The binder covers a mostly helical surface of 5-carboxymethyl-2-hydroxymuconate Delta-isomerase from Comamonadaceae, where alanines, valines and glutamines lie between arginine-bearing loops. It is a 68-residue minibinder with two helices and an acidic N-terminal stretch.

Target sequence: MPHLTIEISANLESRVASGDLLSVAHQALLLSGVFDGPDVKSRVVPRNQFRIGASGVSEGFVHASLELLAGRTEVVRQQLSQAVVAALMAGLPRGMGFPVQISCDVREMSRECYSKAIYIE

Starting binder: GVAAEEDDEDEEDAELDEEFERKLARLYSEAYAKAMKALRSASSSSERREVLELYLEDLREIREALLQ

Modelled complex:
Amino acid sequence: MPHLTIEISANLESRVASGDLLSVAHQALLLSGVFDGPDVKSRVVPRNQFRIGASGVSEGFVHASLELLAGRTEVVRQQLSQAVVAALMAGLPRGMGFPVQISCDVREMSRECYSKAIYIE
Amino acid sequence: GVAAEEDDEDEEDAELDEEFERKLARLYSEAYAKAMKALRSASSSSERREVLELYLEDLREIREALLQ
């Protein structure tokens, strides 16, 4: 049930190996012990049109949104957001030439409004 | 073929008293601050991966101690 969406400013694509951010953040969720491993689903989405701040200075962002079913305590959701930010920071290289802001937000999904099926050939 | 299943996550967190939750939040925040400081100092991707692995293990140990 958890869904992780990692949005990146597209100026990071040439500086971060394909899948590095995805791999480290996904692994942080698997190792958290909060979820059943097969249920964790993650994706990286580059954003070609973006702005950061009021100036024209080059900057980047990595913003993760984690959706999980309601019922986790606030301290657990806090720990998840921190683990994702730490993983994303670990996945970024040195020497990109501009600062990168890293963030994660955790949002709860309603159990009554969440539906899932598994398609088996 | 399509198989419909109920929610794949059927457990909720145990309720905790306020004092214990505050202590737990402090432990997580301290581990996070230490990890972020170490990540800022690590120069290679190998070093950063190692810092991350140690941090994630610290989180698991804190969680396991809670469940005891």

All structures and binding effects described here are computed predictions, and none has been measured. Each variant adds mutations to the working design, the best binder so far.

Q: What happens with proline in place of Ala4, near the N-terminus, and glutamine in place of Leu59, in the second helix?

A: The pair is predicted to strengthen binding and enters the working design. Position 4 makes no steady contact before or after. Gln59 rests against target Gln79 as leucine does, but its amide adds a hydrogen bond to that residue's backbone, making it the likelier contributor. Binder Asp13 also gains a salt bridge to target Arg72.

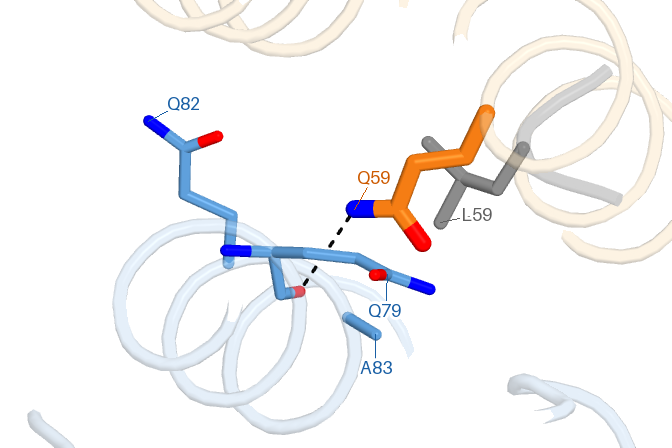
Glutamine (orange) in place of Leu59 (gray), with target Gln79, Gln82 and Ala83 in blue. Dashes in these pictures mark polar contacts in a single prediction; the description keeps to bonds found in a majority of the models.

Q: How does the design fare with histidine in place of Glu12, in the acidic loop, and valine in place of Leu39, in the first helix?

A: This variant is predicted to weaken binding. His12 gives up the salt bridge to target Arg111, and the shorter Val39 still touches target Met89 and Ala90 but loses Ala86 and a backbone hydrogen bond to Arg94. Either mutation could be responsible.

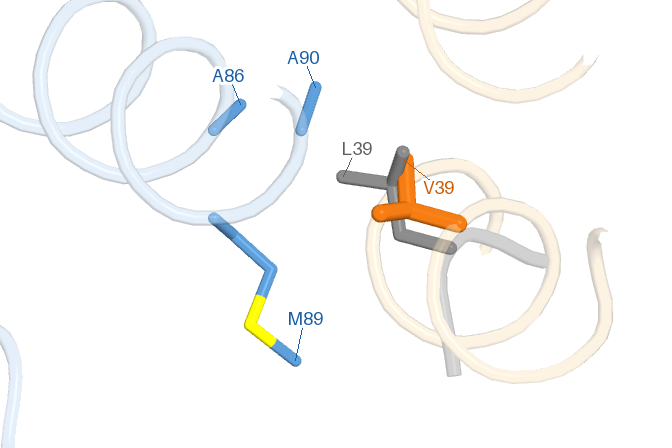
Valine in place of Leu39, beside target Ala86, Met89 and Ala90.

Q: What about lysine in place of Glu21 and leucine in place of Ala25, both in the first helix?

A: They are predicted to weaken binding. Lys21 gains a salt bridge to target Glu74, and Leu25 lies against target Val75 and Gln78, but alanine's backbone hydrogen bond to Gln78 disappears. The larger side chain may disturb how the helix sits.

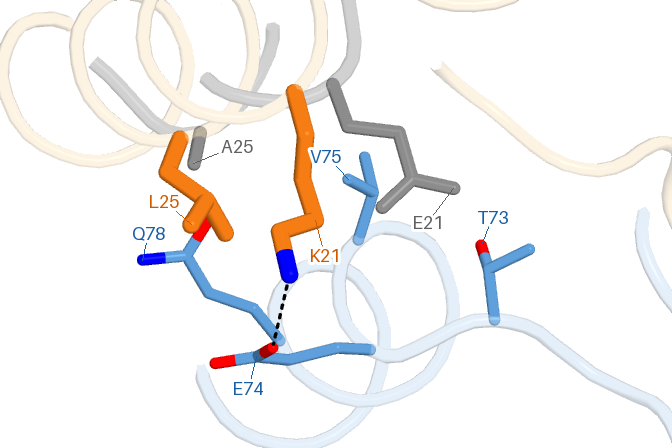
Leucine in place of Ala25 and lysine in place of Glu21, near target Glu74, Val75 and Gln78.

Q: What follows from glycine in place of Asp10 and proline in place of Glu11 in the loop, with valine in place of Tyr55 and phenylalanine in place of Leu56 in the second helix?

A: Together they are predicted to weaken binding greatly. The loop loses backbone hydrogen bonds to target Arg111 and Arg72, perhaps because glycine and proline reshape it. Val55 no longer reaches target Ala86, while Phe56 adds bulk without finding new partners.

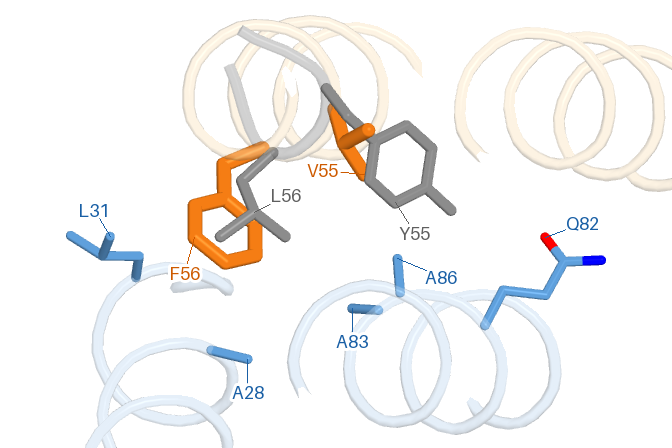
Phenylalanine in place of Leu56 and valine in place of Tyr55, with target Ala28, Ala83 and Ala86.

Q: Suppose the binder has tyrosine in place of Asp13, lysine in place of Ser29, serine in place of Tyr32 and tyrosine in place of Leu56, spanning the loop and both helices. What then?

A: The set is predicted to weaken binding sharply, and the binder cannot be placed reliably. In the working design, Asp13 hydrogen-bonds to target Gly71 and Thr73, Ser29 bonds to target Gln78, and Tyr32 covers target Gln82 and Val85. What the replacements do is unknown.

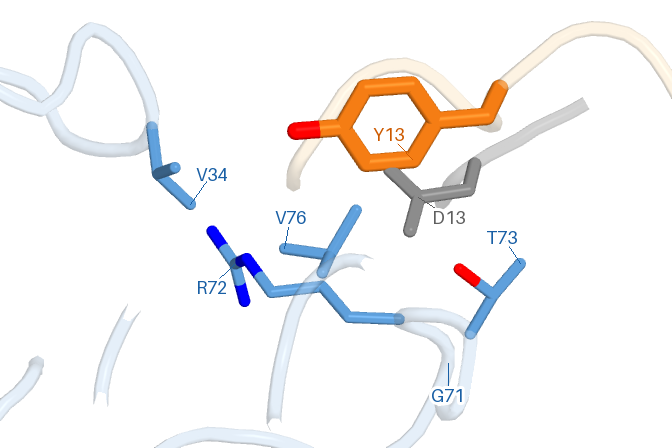
Tyrosine in place of Asp13, with target Gly71, Arg72 and Thr73.

Q: What is the effect of asparagine in place of Ser29 and aspartate in place of Arg40, along the first helix?

A: Predicted binding stays about the same, so neither is kept. Asn29 hydrogen-bonds to target Gln82 as well as Gln78. Asp40 loses contact with target Met89 but retains the bond to target Arg94, a backbone interaction that survives the charge reversal.

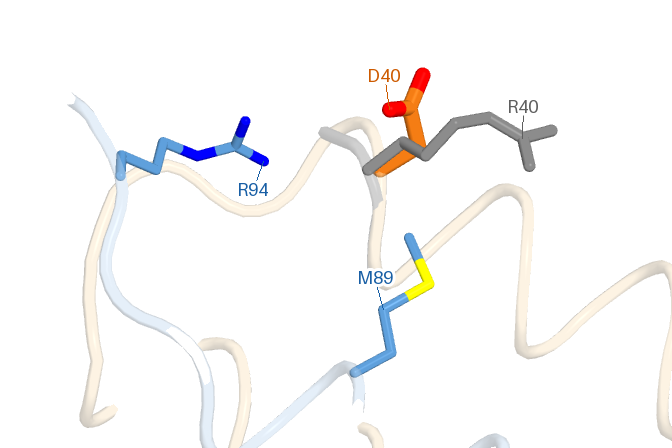
Aspartate in place of Arg40, near target Met89 and Arg94.

Q: What comes of glutamate in place of Asp10 and tyrosine in place of Glu11, plus glutamate in place of Arg40 and aspartate in place of Ala42 around the end of the first helix?

A: They leave predicted binding essentially unchanged and are not adopted. Tyr11 settles against target Gly71 and Arg72, while positions 10, 40 and 42 lose their backbone hydrogen bonds. The salt bridge from binder Glu12 to target Arg111 also goes, suggesting that it is dispensable here.

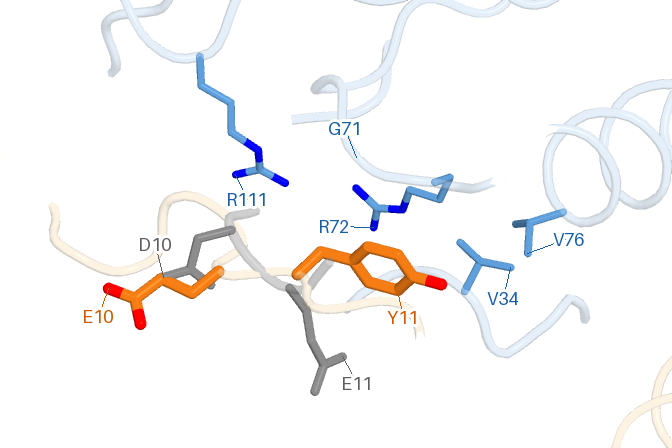
Tyrosine in place of Glu11 and glutamate in place of Asp10, with target Gly71, Arg72 and Arg111.

Q: How do tryptophan in place of Glu5 and aspartate in place of Ser43, both in loops, combine with isoleucine in place of Gln59 and leucine in place of Arg60 in the second helix?

A: Little change in binding is predicted, and the working design stands. Trp5 loses touch with target Ile118, and position 43 remains peripheral. Ile59 and Leu60 cannot form the side-chain hydrogen bonds to the target backbone at Gln79 and Leu31. New packing of binder Tyr55 on target Ala83 may compensate, or those bonds may count for little.

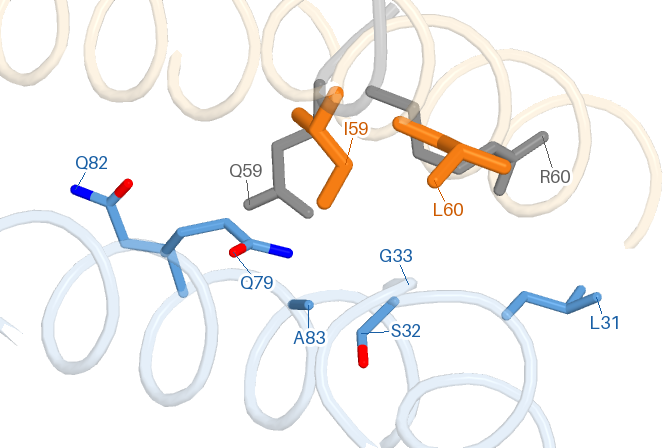
Isoleucine in place of Gln59 and leucine in place of Arg60, with target Leu31, Ser32 and Gln79.

Q: What happens with glutamine in place of Tyr32 and tyrosine in place of Arg48, one in each helix?

A: This pair is predicted to weaken binding severely, leaving no trustworthy model of the complex. It removes both the ring over target Val85 and the arginine that hydrogen-bonds to the backbone of target Ala90 and Leu92. Arginine suits the exposed carbonyls at a helix end, but the two effects cannot be separated.

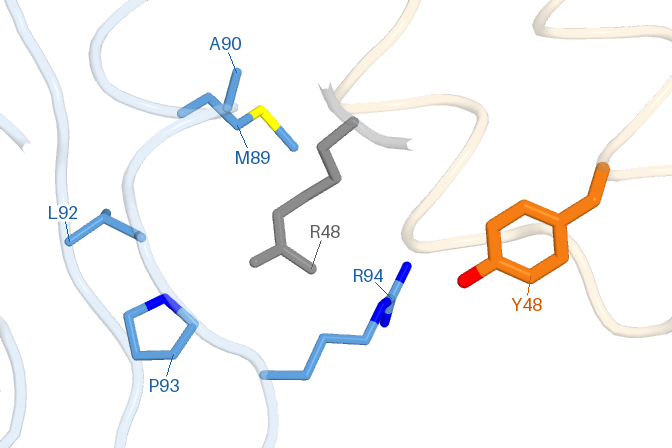
Tyrosine in place of Arg48, laid onto the earlier design's pose, near target Ala90, Leu92 and Arg94.

Q: And leucine in place of Glu9, in the loop, with isoleucine in place of Ala25?

A: These mutations are predicted to weaken binding. Position 9 loses target Tyr114, and neighboring loop contacts slip. Ile25 keeps the backbone hydrogen bond to target Gln78 and adds packing on target Val75. If enlarging Ala25 is costly, loss of that bond cannot be the whole reason.

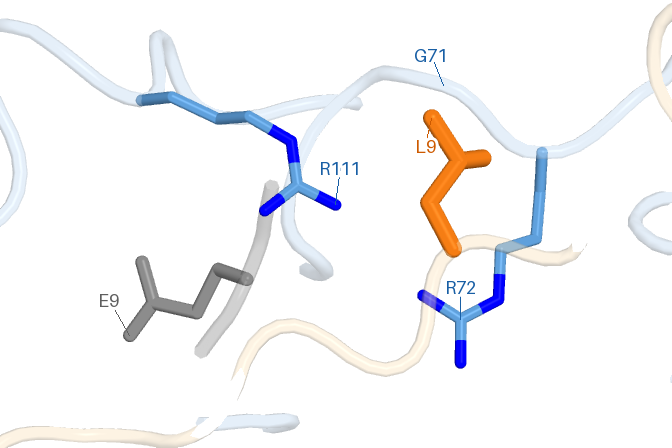
Leucine in place of Glu9, with the old binder laid onto the new pose, near target Gly71, Arg72 and Arg111.

Q: What results from tyrosine in place of Val2 and aspartate in place of Glu11, with alanine in place of Tyr28 and tyrosine in place of Leu56 in the helices?

A: The variant is predicted to weaken binding greatly, and the binder shifts on the target. Ala28 only grazes the surface where tyrosine covers target Val75, Gln78 and Gln79. Binder Tyr56 trades target Ala83 for Leu31, and positions 2 and 11 hold no steady contact. Removing bulk from one helix while adding it to the other may tilt the pair.

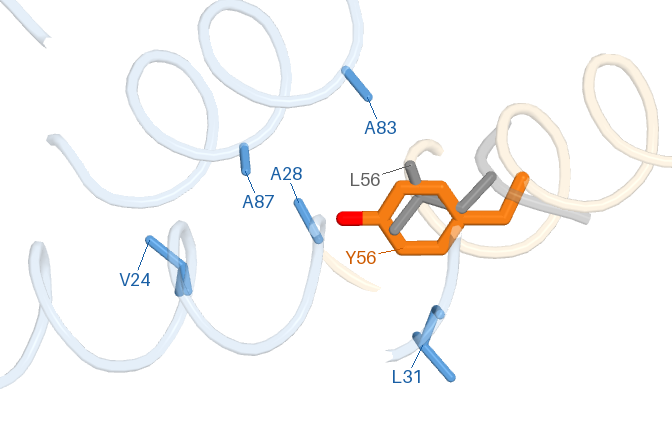
Tyrosine in place of Leu56, among target Ala28, Leu31 and Ala83.

Q: How does the design respond to glutamate in place of Asp13 and leucine in place of Tyr32?

A: The combination is predicted to weaken binding. Despite keeping the charge, the longer Glu13 loses the whole network with target Gly71, Arg72 and Thr73. Leu32 still touches target Gln82 but misses Val85, so it may be too short to substitute for the ring.

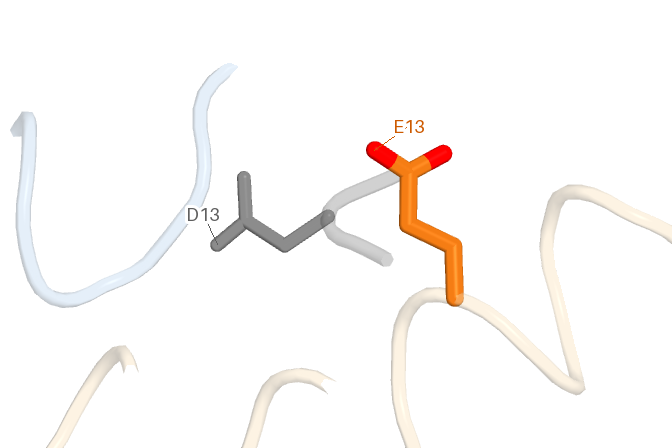
Glutamate in place of Asp13, with the old binder laid onto the new pose and no target residue close enough to draw.

Q: What about glycine in place of Ala42, between the helices, with phenylalanine in place of Leu52, tryptophan in place of Tyr55 and asparagine in place of Arg60 in the second helix?

A: They are predicted to weaken binding drastically, and no dependable binding mode emerges. In the working design, Leu52 fits against target Ala86, Ala87 and Ala90, with Tyr55 also on Ala86. Larger rings may hold the helix away from this close-fitting patch, though no single mutation can be blamed.

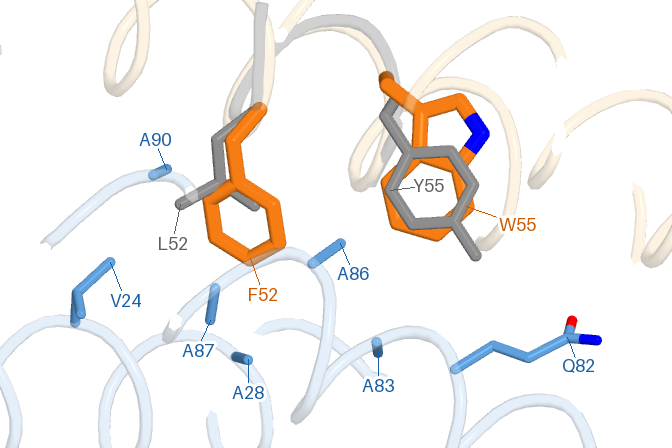
Phenylalanine in place of Leu52 and tryptophan in place of Tyr55, with target Ala86, Ala87 and Ala90.

Q: What do alanine in place of Glu9 and leucine in place of Asp13 do in the acidic loop?

A: Binding is predicted to stay about level, and neither is carried forward. Both positions lose all steady contact, including aspartate's salt bridge and hydrogen bonds. Less repulsion from target Asp39 might offset this, but the contacts do not clearly explain the result.

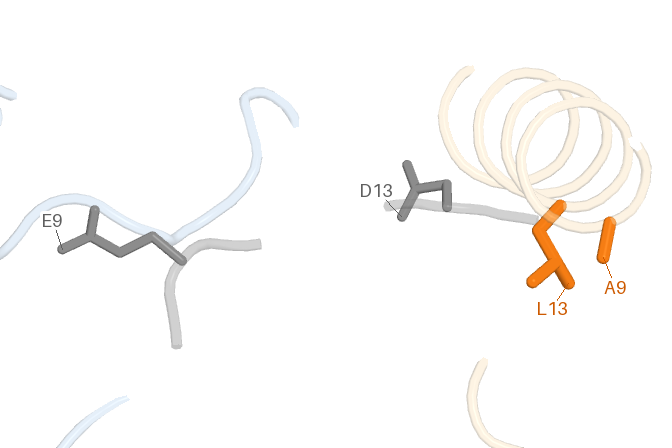
Alanine in place of Glu9 and leucine in place of Asp13, with the old binder laid onto the new pose and no target residue near enough to show.

Q: What follows from threonine in place of Ser29 and phenylalanine in place of Leu39, in the first helix?

A: Predicted binding hardly moves, so the working design is retained. Thr29 supplies a hydroxyl for target Gln78 just as serine does. Phe39 covers target Ala86, Met89 and Ala90 like leucine, although binder Met36 and Arg40 lose their hold on Met89.

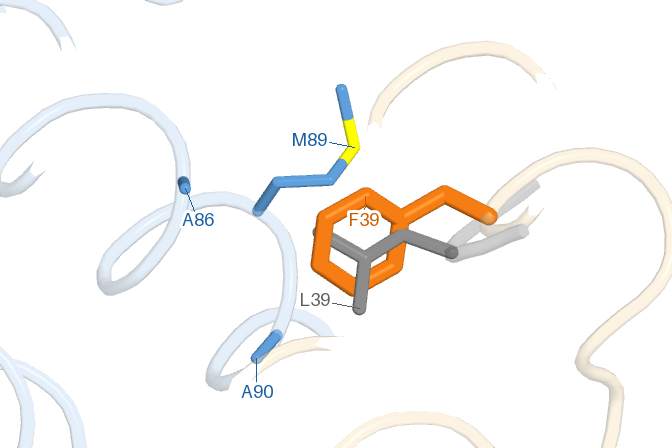
Phenylalanine in place of Leu39, beside target Ala86, Met89 and Ala90.

Q: How does the binder fare with leucine in place of Ala3 in its N-terminal strand, and phenylalanine in place of Tyr28, methionine in place of Arg49 and phenylalanine in place of Tyr55 in its helices?

A: This set is predicted to strengthen binding, and all four join the working design. Unlike alanine, Leu3 pairs its backbone with target Ile118 and leans on Ile120. Met49 packs against target Val24 and Ala90, where arginine only brushes Val24. Phe28 keeps target Val75 and Gln79 but loses Gln78, and Phe55 adds target Gln82 to Ala86. Broader nonpolar coverage is a plausible shared cause.

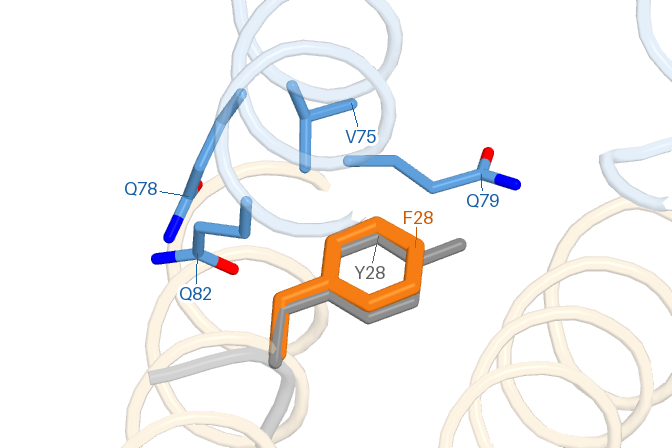
Phenylalanine in place of Tyr28, with target Val75, Gln78 and Gln79.

Q: What happens with asparagine in place of Gly1, at the start of that strand, along with leucine in place of Asp13, asparagine in place of Ser29 and lysine in place of Gln59?

A: These are predicted to weaken binding greatly. Asn1 preserves the backbone pairing with target Ile120, and Asn29 again adds a bond to target Gln82. Leu13 retains only a contact with target Gly71, while Lys59 leaves target Gln79 for Gln82. Since Leu13 and Asn29 each appear in neutral variants, Lys59 or the combination is suspect.

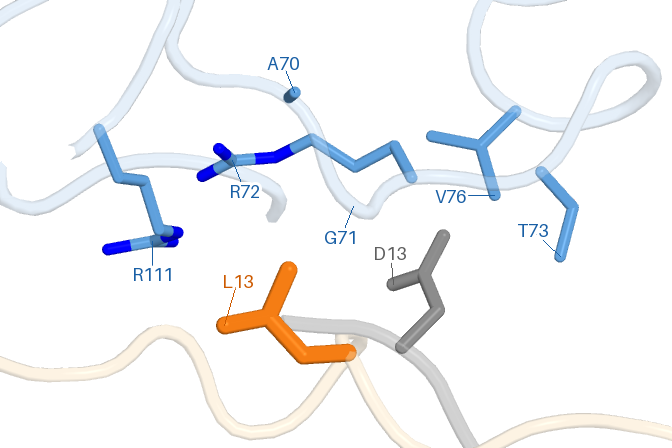
Leucine in place of Asp13, near target Gly71, Arg72 and Thr73.

The best design overall carries Leu3, Pro4, Phe28, Met49, Phe55 and Gln59, a combination predicted to strengthen binding over the start.

Final binder: GVLPEEDDEDEEDAELDEEFERKLARLFSEAYAKAMKALRSASSSSERMEVLELFLEDQREIREALLQ

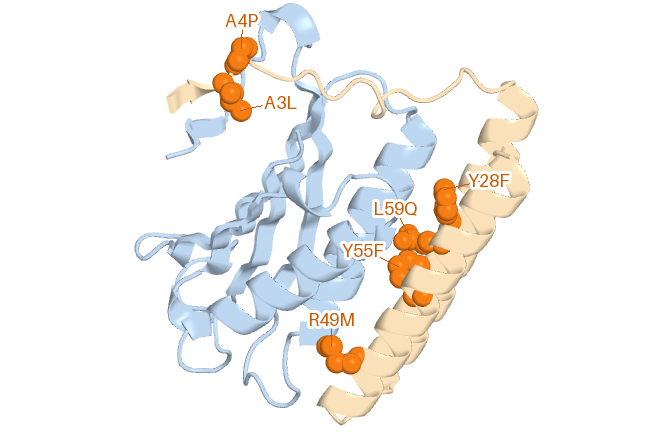
The final complex, with the target pale blue, the binder pale orange and side chains that differ from the start as orange spheres.

The predictions favor a closely fitted nonpolar face along the target helix from Val75 to Ala90. On the binder, that means aromatic rings at 28, 32 and 55, methionines at 36 and 49, leucines at 52 and 56, and leucine or phenylalanine at 39. Around this face, the favored design has Arg48 and Gln59 bonding to the target backbone, a small hydrogen-bonding residue at 29, and Leu3 on a strand paired with target Ile118 and Ile120. Asp13 ties down the acidic loop, though its contacts can sometimes be lost without predicted cost.

The predictions disfavor variants that remove the ring at binder position 28 or 32, put aromatics at 52 or 56, enlarge Ala25, shorten Leu39, replace Arg48 with tyrosine or place lysine at 59. Each caution is an inference from mutations made together.